The site on this HEPN domain-containing protein, from a TACK group archaeon, posed a problem of mixed chemistry. Its helices and loops presented aromatic and aliphatic side chains interspersed with charged and polar ones, so a nanobody had to cover greasy surface without stranding groups that needed a partner.

Target sequence: MDLLKRRALSFLEAAKFSLQKGFYDLAAFNAEQAAQIYLKATLLELIGDYPRTYSLIHLLSELKRVDEKLVDGFIRENKRGLHNLEDAYLTSRYFYKSFDREDGEYLIDLAERVISLCEKLRHSMGKI

Starting nanobody: EVQLVESGGGLVQAGGSLRLSCVASGITISDDMLAWYRQPPGNERDWVATILGIRTYYADSVKGRFTVSRDNAKNTLYLQMNSLEPEDTATYYCWDFKYPIWGQGTLVTVSS

Predicted structure:
């Protein structure tokens, strides 16, 4: 869906802006939102629906129906980072957690890699 | 239907204060990432302040003078602006990142 993808990309831009300003906790939150919303947009496009969850691993696992090897490989390679990205949704809003520049950079890069995975899956389905 | 309606702008002398309000309807803003932007005459929109949960963030040009806050019971976002300067003259907009629709804004004019 174009609306959800536009919203996700807006969060990605907000993450980069936050990183530039030194607001690393805000960068982490926006990176998680970008990844989560883009995954939901991709599931809606390729599967027709998505689970009502904020779990990134769960959302990614639903994409195994498109390409199990590619998605399994991505999850395995990035499992710790995906948990950290997923946790930023709650920790950046409700807890005094110290994020540094490296955290912000890493999480934005990971969100971009999630989006890149989604684009690879869309390509394999003839959507781009 | 989602609406964000800004109010509280007006004419004020330098050194004065104003409190802007942004009333939300059609959504509950209590957990959302919310921001204030401003557009000076003839210029692009500039970020002013952001609130997320218990945390607030400010542009360098307004830090120490402006305070963003939220009243969840009234579903309202606020911007308290103190020690106003002529450079603060702009139309002020509130923004909910989950619902990227701009409203009419509220004009603040700071005279020297």

Every structure here was predicted, and each reported effect rests on a computed assessment of the interface rather than a measurement. Residues are numbered sequentially along each chain, not by an antibody scheme.

At the start, the nanobody's CDR1 met target Asn30, Arg93 and Tyr94, its CDR2 surrounded target Asp25 and Leu26, and its CDR3 reached target Arg7, Phe11 and Ala14. Framework Trp47 covered target Phe17 and Phe23. All changes were to the nanobody, and each variant was compared with its parent, the best design up to then.

## Y57S/F97G

Tyr57 in CDR2 lay against target Phe23, Asp25 and Leu26 and hydrogen-bonded to the aspartate, while Phe97 in CDR3 covered target Phe11 and Ala14. With Y57S/F97G, predicted binding weakened. No reliable complex emerged, plausibly because two rings had been stripped from separate hydrophobic patches.

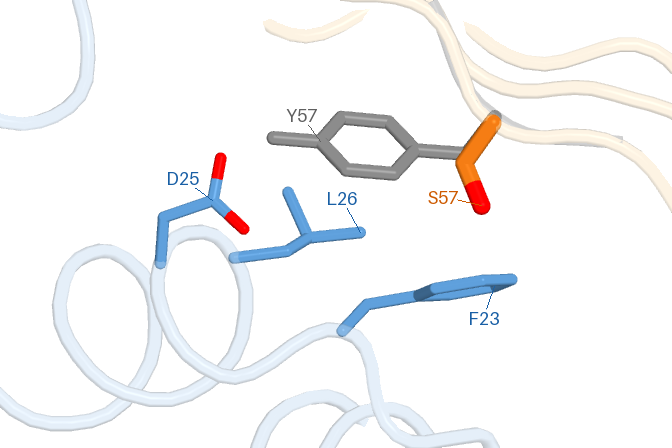
Y57S overlaid on the parent's pose near target Phe23, Asp25 and Leu26, with the old side chain gray, the new one orange and target residues blue. Only one of the repeated predictions is pictured each time, with dashes for its possible hydrogen bonds; the text counts only contacts that most of the models share.

## T50I/F97L

Thr50 in CDR2 touched target Leu26, and Phe97 met target Phe11 and Ala14. Once T50I/F97L was introduced, the nanobody was predicted to bind more loosely. Its placement was uncertain, so contacts could not explain why two hydrophobic replacements fared poorly.

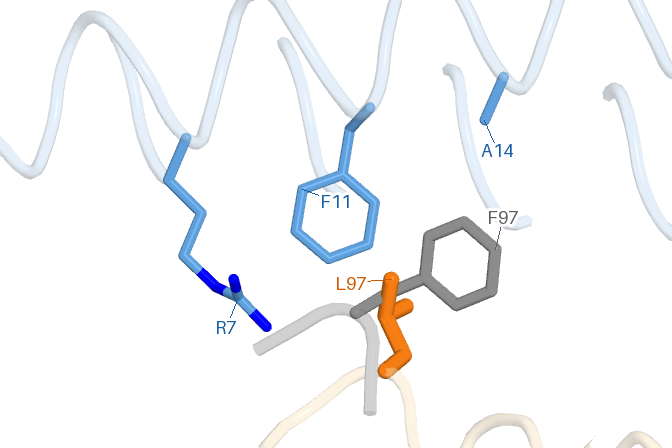
F97L beside target Arg7, Phe11 and Ala14.

## Y57K/K98D

Tyr57 hydrogen-bonded to target Asp25, and the backbone of CDR3 Lys98 to target Arg7. With Y57K/K98D in place, the nanobody underperformed the parent in the prediction. Both new charges looked complementary on paper, but without a dependable pose neither salt bridge could be established.

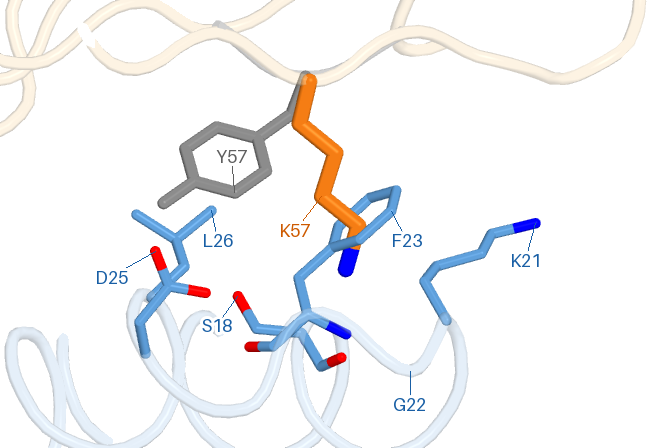
Y57K overlaid on the parent's pose near target Lys21, Phe23, Asp25 and Leu26.

## L52Y/Y58W

In CDR2, Leu52 nestled among target Leu26, Phe29 and Arg93, while Tyr58 grazed target Phe23. For L52Y/Y58W, the predicted outcome was a loss of affinity. The complex was poorly defined, perhaps because tyrosine crowded the space that leucine had filled.

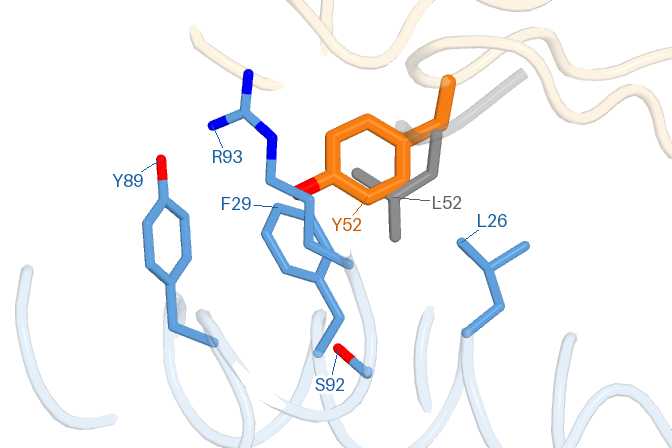
L52Y among target Leu26, Phe29, Tyr89, Ser92 and Arg93.

## K98Y/P100D

Lys98 reached target Arg7 through its backbone, and Pro100, also in CDR3, had no persistent partner. The modelled interaction with the K98Y/P100D variant suffered, and no convincing pose remained. Losing proline may have loosened the loop, though the tyrosine could also have contributed.

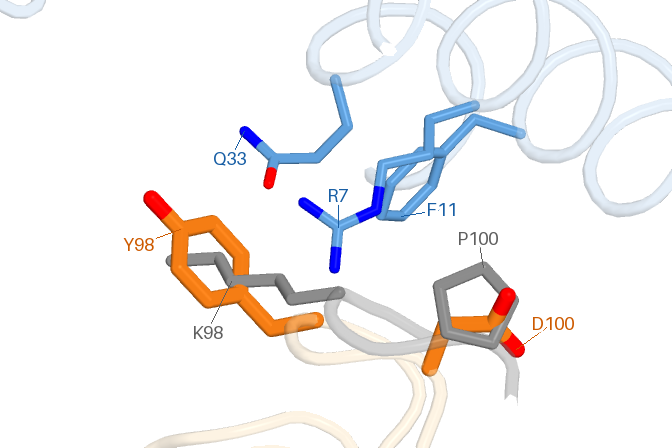
K98Y/P100D with target Arg7, Phe11 and Gln33.

## Y57I/Y58N

Tyr57 spanned target Phe23, Asp25 and Leu26, whereas Tyr58 only brushed Phe23. With Y57I/Y58N, computed binding weakened. The nanobody could not be placed reliably; isoleucine stayed hydrophobic but offered neither a flat ring nor a hydroxyl for the aspartate.

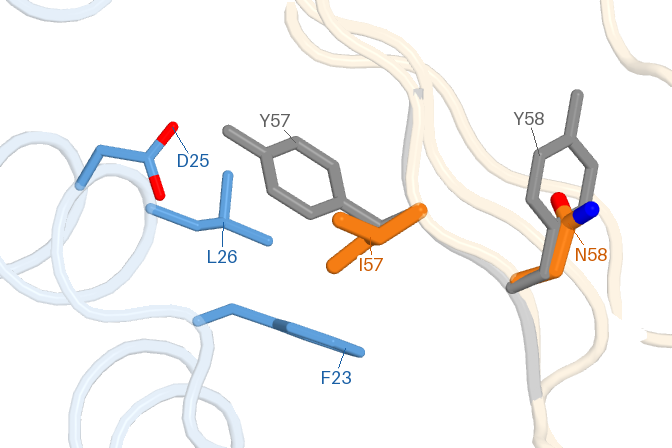
Y57I/Y58N overlaid on the parent's pose beside target Phe23, Asp25 and Leu26.

## I54V/Y57D

Ile54 in CDR2 contacted target Tyr96, and Tyr57 hydrogen-bonded to target Asp25. The I54V/Y57D variant was predicted to bind more loosely, with no trustworthy pose. Putting a carboxylate beside target Asp25 seemed a likelier culprit than trimming a methylene from Ile54.

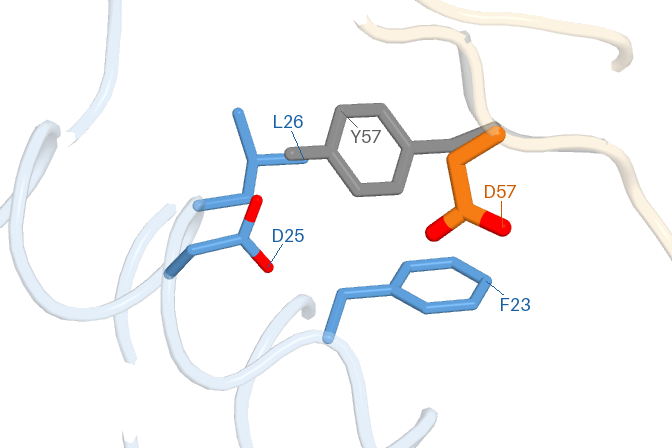
Y57D overlaid on the parent's pose beside target Phe23, Asp25 and Leu26.

## R55K/K98F

Arg55 in CDR2 formed a salt bridge with target Asp25, hydrogen-bonded to the backbone of target Ser92 and Phe95, and leaned against target Tyr96. Lys98 had only its backbone bond to target Arg7. With R55K/K98F in place, the nanobody outperformed the parent in the prediction and replaced it.

Lys55 gave up the Tyr96 contact but kept the salt bridge and both hydrogen bonds. Phe98 retained the Arg7 bond and added packing against target Phe11 and Gln33. That extra buried surface was a plausible source of the gain, although the changes were not separated.

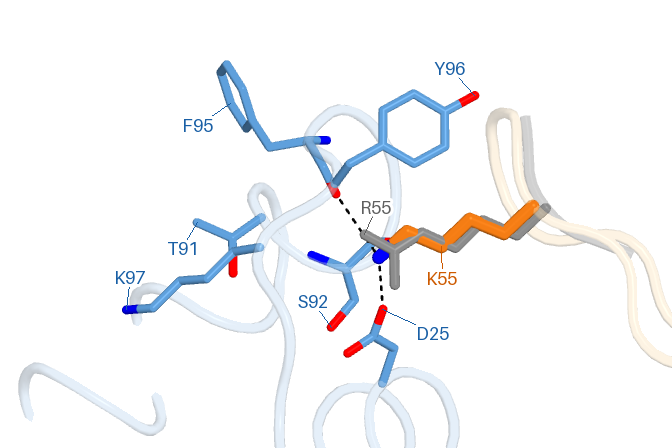
R55K with target Asp25, Ser92, Phe95 and Tyr96.

## M33Q/G53M

Met33 in CDR1 rested against target Leu26, Phe29 and Asn30, and Gly53 in CDR2 scarcely reached target Arg93. For M33Q/G53M, the predicted outcome was a gain of affinity, and this variant became the parent.

The nanobody's new Gln33 stayed against Leu26 and hydrogen-bonded to Asn30, while Met53 extended over target Arg93 and Tyr94. Nanobody Asp31 also gained a salt bridge to Arg93, though Thr50 slipped away from Leu26. Matching amide with amide and covering more surface could each have helped.

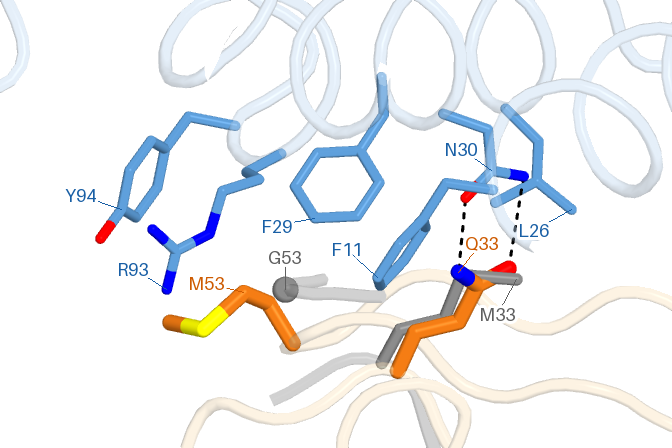
M33Q/G53M with target Leu26, Phe29, Asn30, Arg93 and Tyr94.

## Q33K/Y99G

Nanobody Gln33 engaged target Leu26 and Asn30, and Tyr99 in CDR3 skimmed target Arg7. The modelled interaction with the Q33K/Y99G variant suffered badly, leaving no credible pose. Lysine may have brought an unpaired charge into a largely nonpolar spot, and glycine may have slackened CDR3.

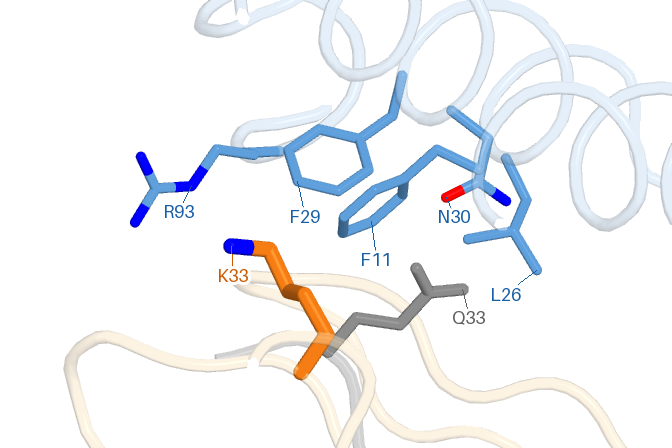
Q33K overlaid on the parent's pose near target Leu26, Phe29 and Asn30.

## S30E/D32N

Neither Ser30 nor Asp32 in CDR1 made lasting contact with the target. With S30E/D32N, predicted binding improved, and both changes were carried forward. The new residues found no steady partners either, so the contacts did not explain the gain; an indirect effect on the loop was one possibility.

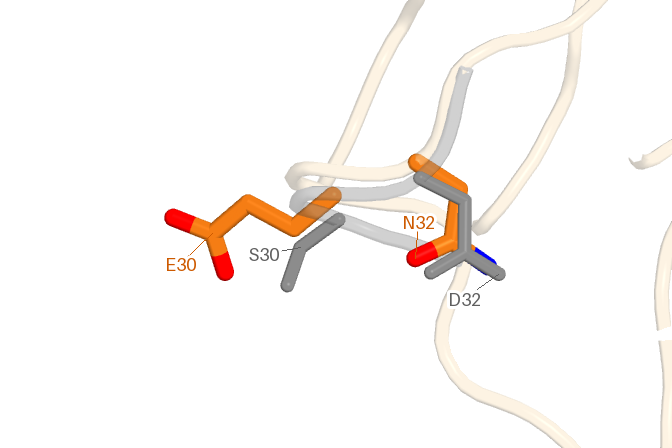
S30E/D32N, with no target residue close enough to be drawn.

## Q33S/Y57L

In the new parent, nanobody Gln33 lay against target Phe29 and bonded to Asn30, while Tyr57 still held target Phe23, Asp25 and Leu26. The Q33S/Y57L variant was predicted to bind far more loosely and had no settled pose. Serine was probably too short to stand in for glutamine, and leucine could not hydrogen-bond to Asp25.

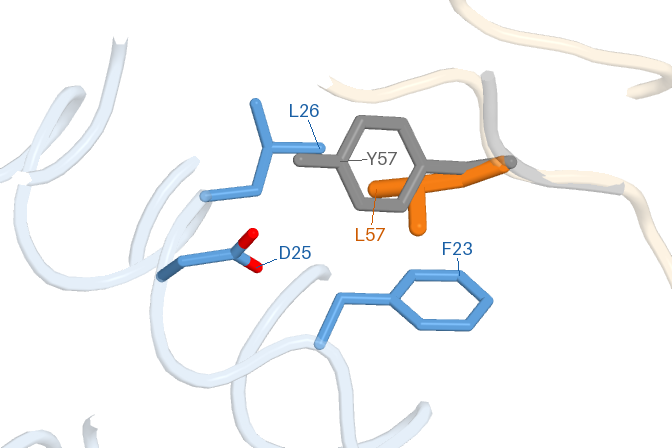
Y57L overlaid on the parent's pose beside target Phe23, Asp25 and Leu26.

## Y57W/Y58F

Tyr57 combined ring packing with its bond to target Asp25, and Tyr58 sat at the edge of target Phe23. With Y57W/Y58F in place, the nanobody fell short of the parent in the prediction. Trp57 still covered target Phe23 and Leu26 but lost Asp25, while Phe58 grazed Phe23 as before. This suggested that aromatic bulk alone could not replace the tyrosine at position 57.

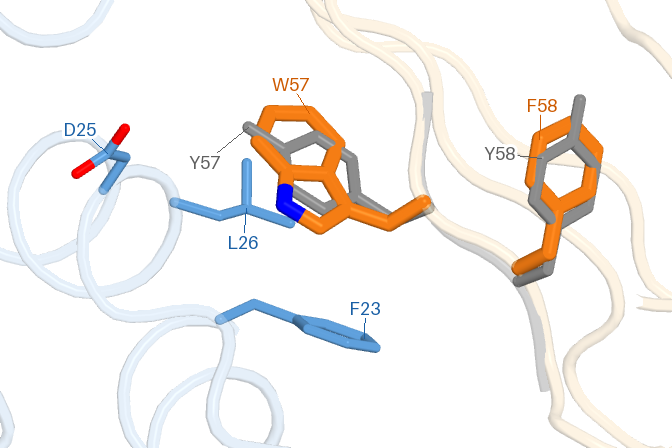
Y57W/Y58F beside target Phe23, Asp25 and Leu26.

## Q33I/F98W

Nanobody Gln33 bonded to target Asn30, and Phe98 contacted target Arg7, Phe11 and the target's own Gln33. For Q33I/F98W, the predicted outcome was a large loss of affinity. The pose was unreliable; isoleucine lacked the amide, and the bigger indole may have fitted poorly.

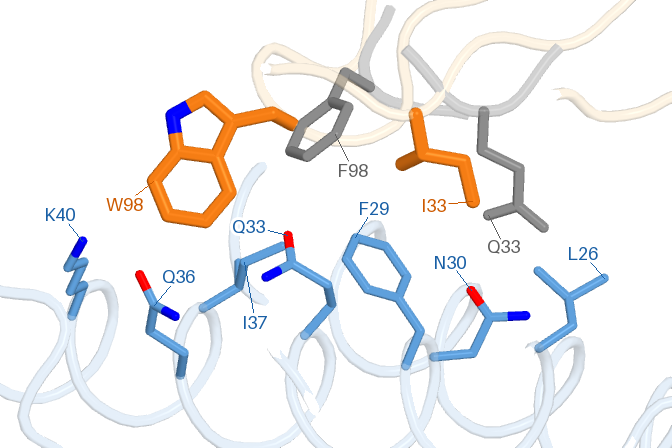
Q33I/F98W near target Phe29, Asn30, Gln33, Gln36 and Ile37.

## I54W/K55V

Ile54 by now had no stable contact, while Lys55 paired with target Asp25 and the backbone of Ser92. The modelled interaction with the I54W/K55V variant suffered. Trp54 reached target Arg93 and Tyr94, and Val55 touched target Phe95, but the lysine's polar bonds vanished and nanobody Leu52 lost Arg93. The added packing apparently did not repay those losses.

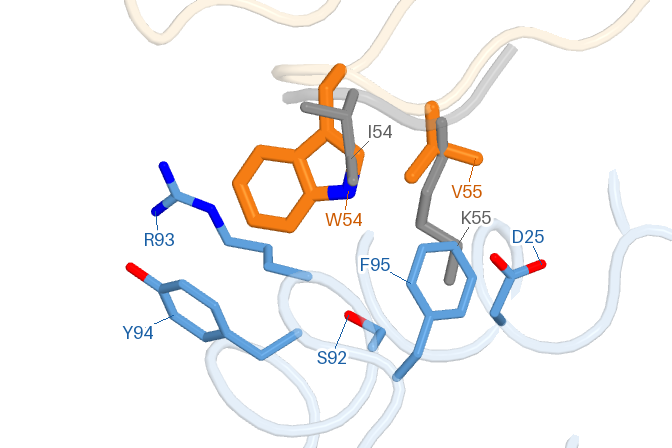
I54W/K55V with target Asp25, Ser92, Arg93, Tyr94 and Phe95.

## K55S/F98L

Lys55 held the salt bridge to target Asp25, and the Phe98 ring met target Phe11 and Gln33. With K55S/F98L, computed binding weakened sharply, and no clear pose survived. Removing the charge while shrinking the hydrophobic side chain probably undermined two parts of the interface at once.

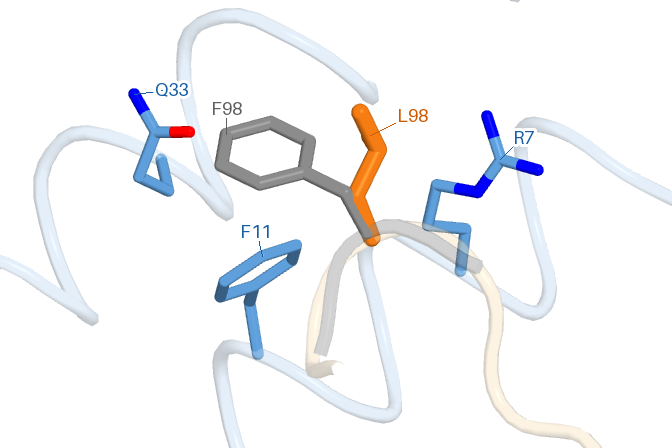
F98L overlaid on the parent's pose near target Arg7, Phe11 and Gln33.

## Y58K/F97L

Tyr58 made glancing contact with target Phe23, and Phe97 covered target Phe11 and Ala14. The Y58K/F97L variant was predicted to bind more loosely. Lys58 still brushed Phe23, and Leu97 kept both partners and added target Ser10, while nanobody Leu52 lost target Arg93. Leucine may have filled the patch less well than a ring, but the contacts gave no clear explanation.

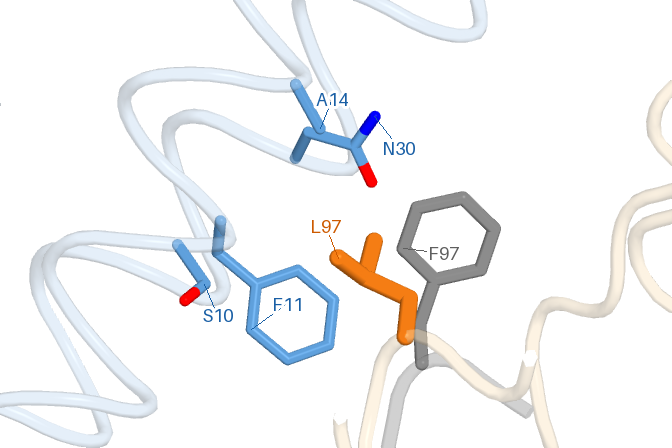
F97L beside target Ser10, Phe11, Ala14 and Asn30.

## D31Y/Y57R

Asp31 in CDR1 formed a salt bridge with target Arg93, and Tyr57 engaged target Phe23, Asp25 and Leu26. With D31Y/Y57R in place, the nanobody fell far below the parent in the prediction.

Tyr31 lay against Arg93 and made a backbone hydrogen bond to it, but the charge pair was gone. Arg57 kept Phe23 and Leu26 and formed a salt bridge with Asp25, and nanobody Lys55 gained packing with target Ser92. The new salt bridge may have been poor compensation because Lys55 already served that aspartate.

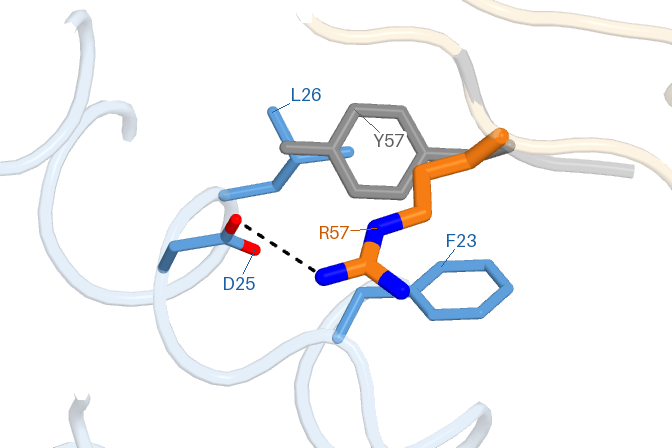
Y57R beside target Phe23, Asp25 and Leu26.

## What this target wants

The best design carried S30E/D32N/M33Q/G53M/R55K/K98F. It was predicted to bind far better than the start, with a confidently modelled interface.

Final nanobody: EVQLVESGGGLVQAGGSLRLSCVASGITIEDNQLAWYRQPPGNERDWVATILMIKTYYADSVKGRFTVSRDNAKNTLYLQMNSLEPEDTATYYCWDFFYPIWGQGTLVTVSS

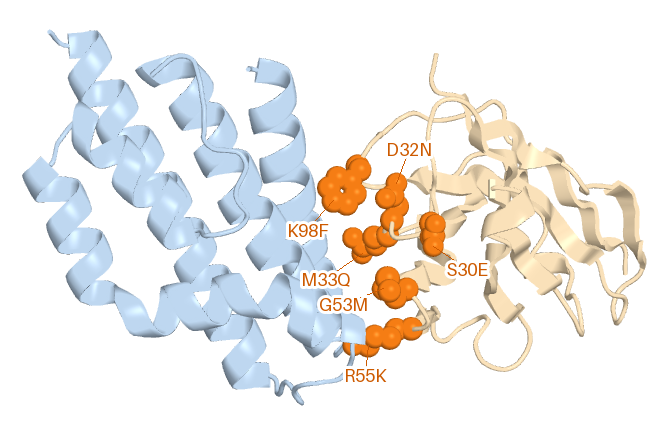
The whole final complex, with the target pale blue, the nanobody pale orange and side chains that differ from the start as orange spheres.

The predictions favored hydrophobic cover with well-placed polar partners. On the nanobody, that meant Trp47 over target Phe17 and Phe23, Thr50 and Leu52 against target Leu26, Met53 over target Arg93 and Tyr94, and phenylalanines at 97 and 98 around target Phe11. The polar needs were met by acidic Asp31 for target Arg93, the amide of nanobody Gln33 for target Asn30, and basic Lys55 for target Asp25. Tyr57 did both jobs, covering target Phe23 and Leu26 while hydrogen-bonding to Asp25, and every variant that replaced it did worse.

Since changes always came in pairs, these assignments remained inferences. With that caveat, the predictions argued against replacing nanobody Tyr57 or Gln33, shrinking either CDR3 phenylalanine, enlarging Leu52 or Phe98, or trading the charges at 31 and 55 for extra packing.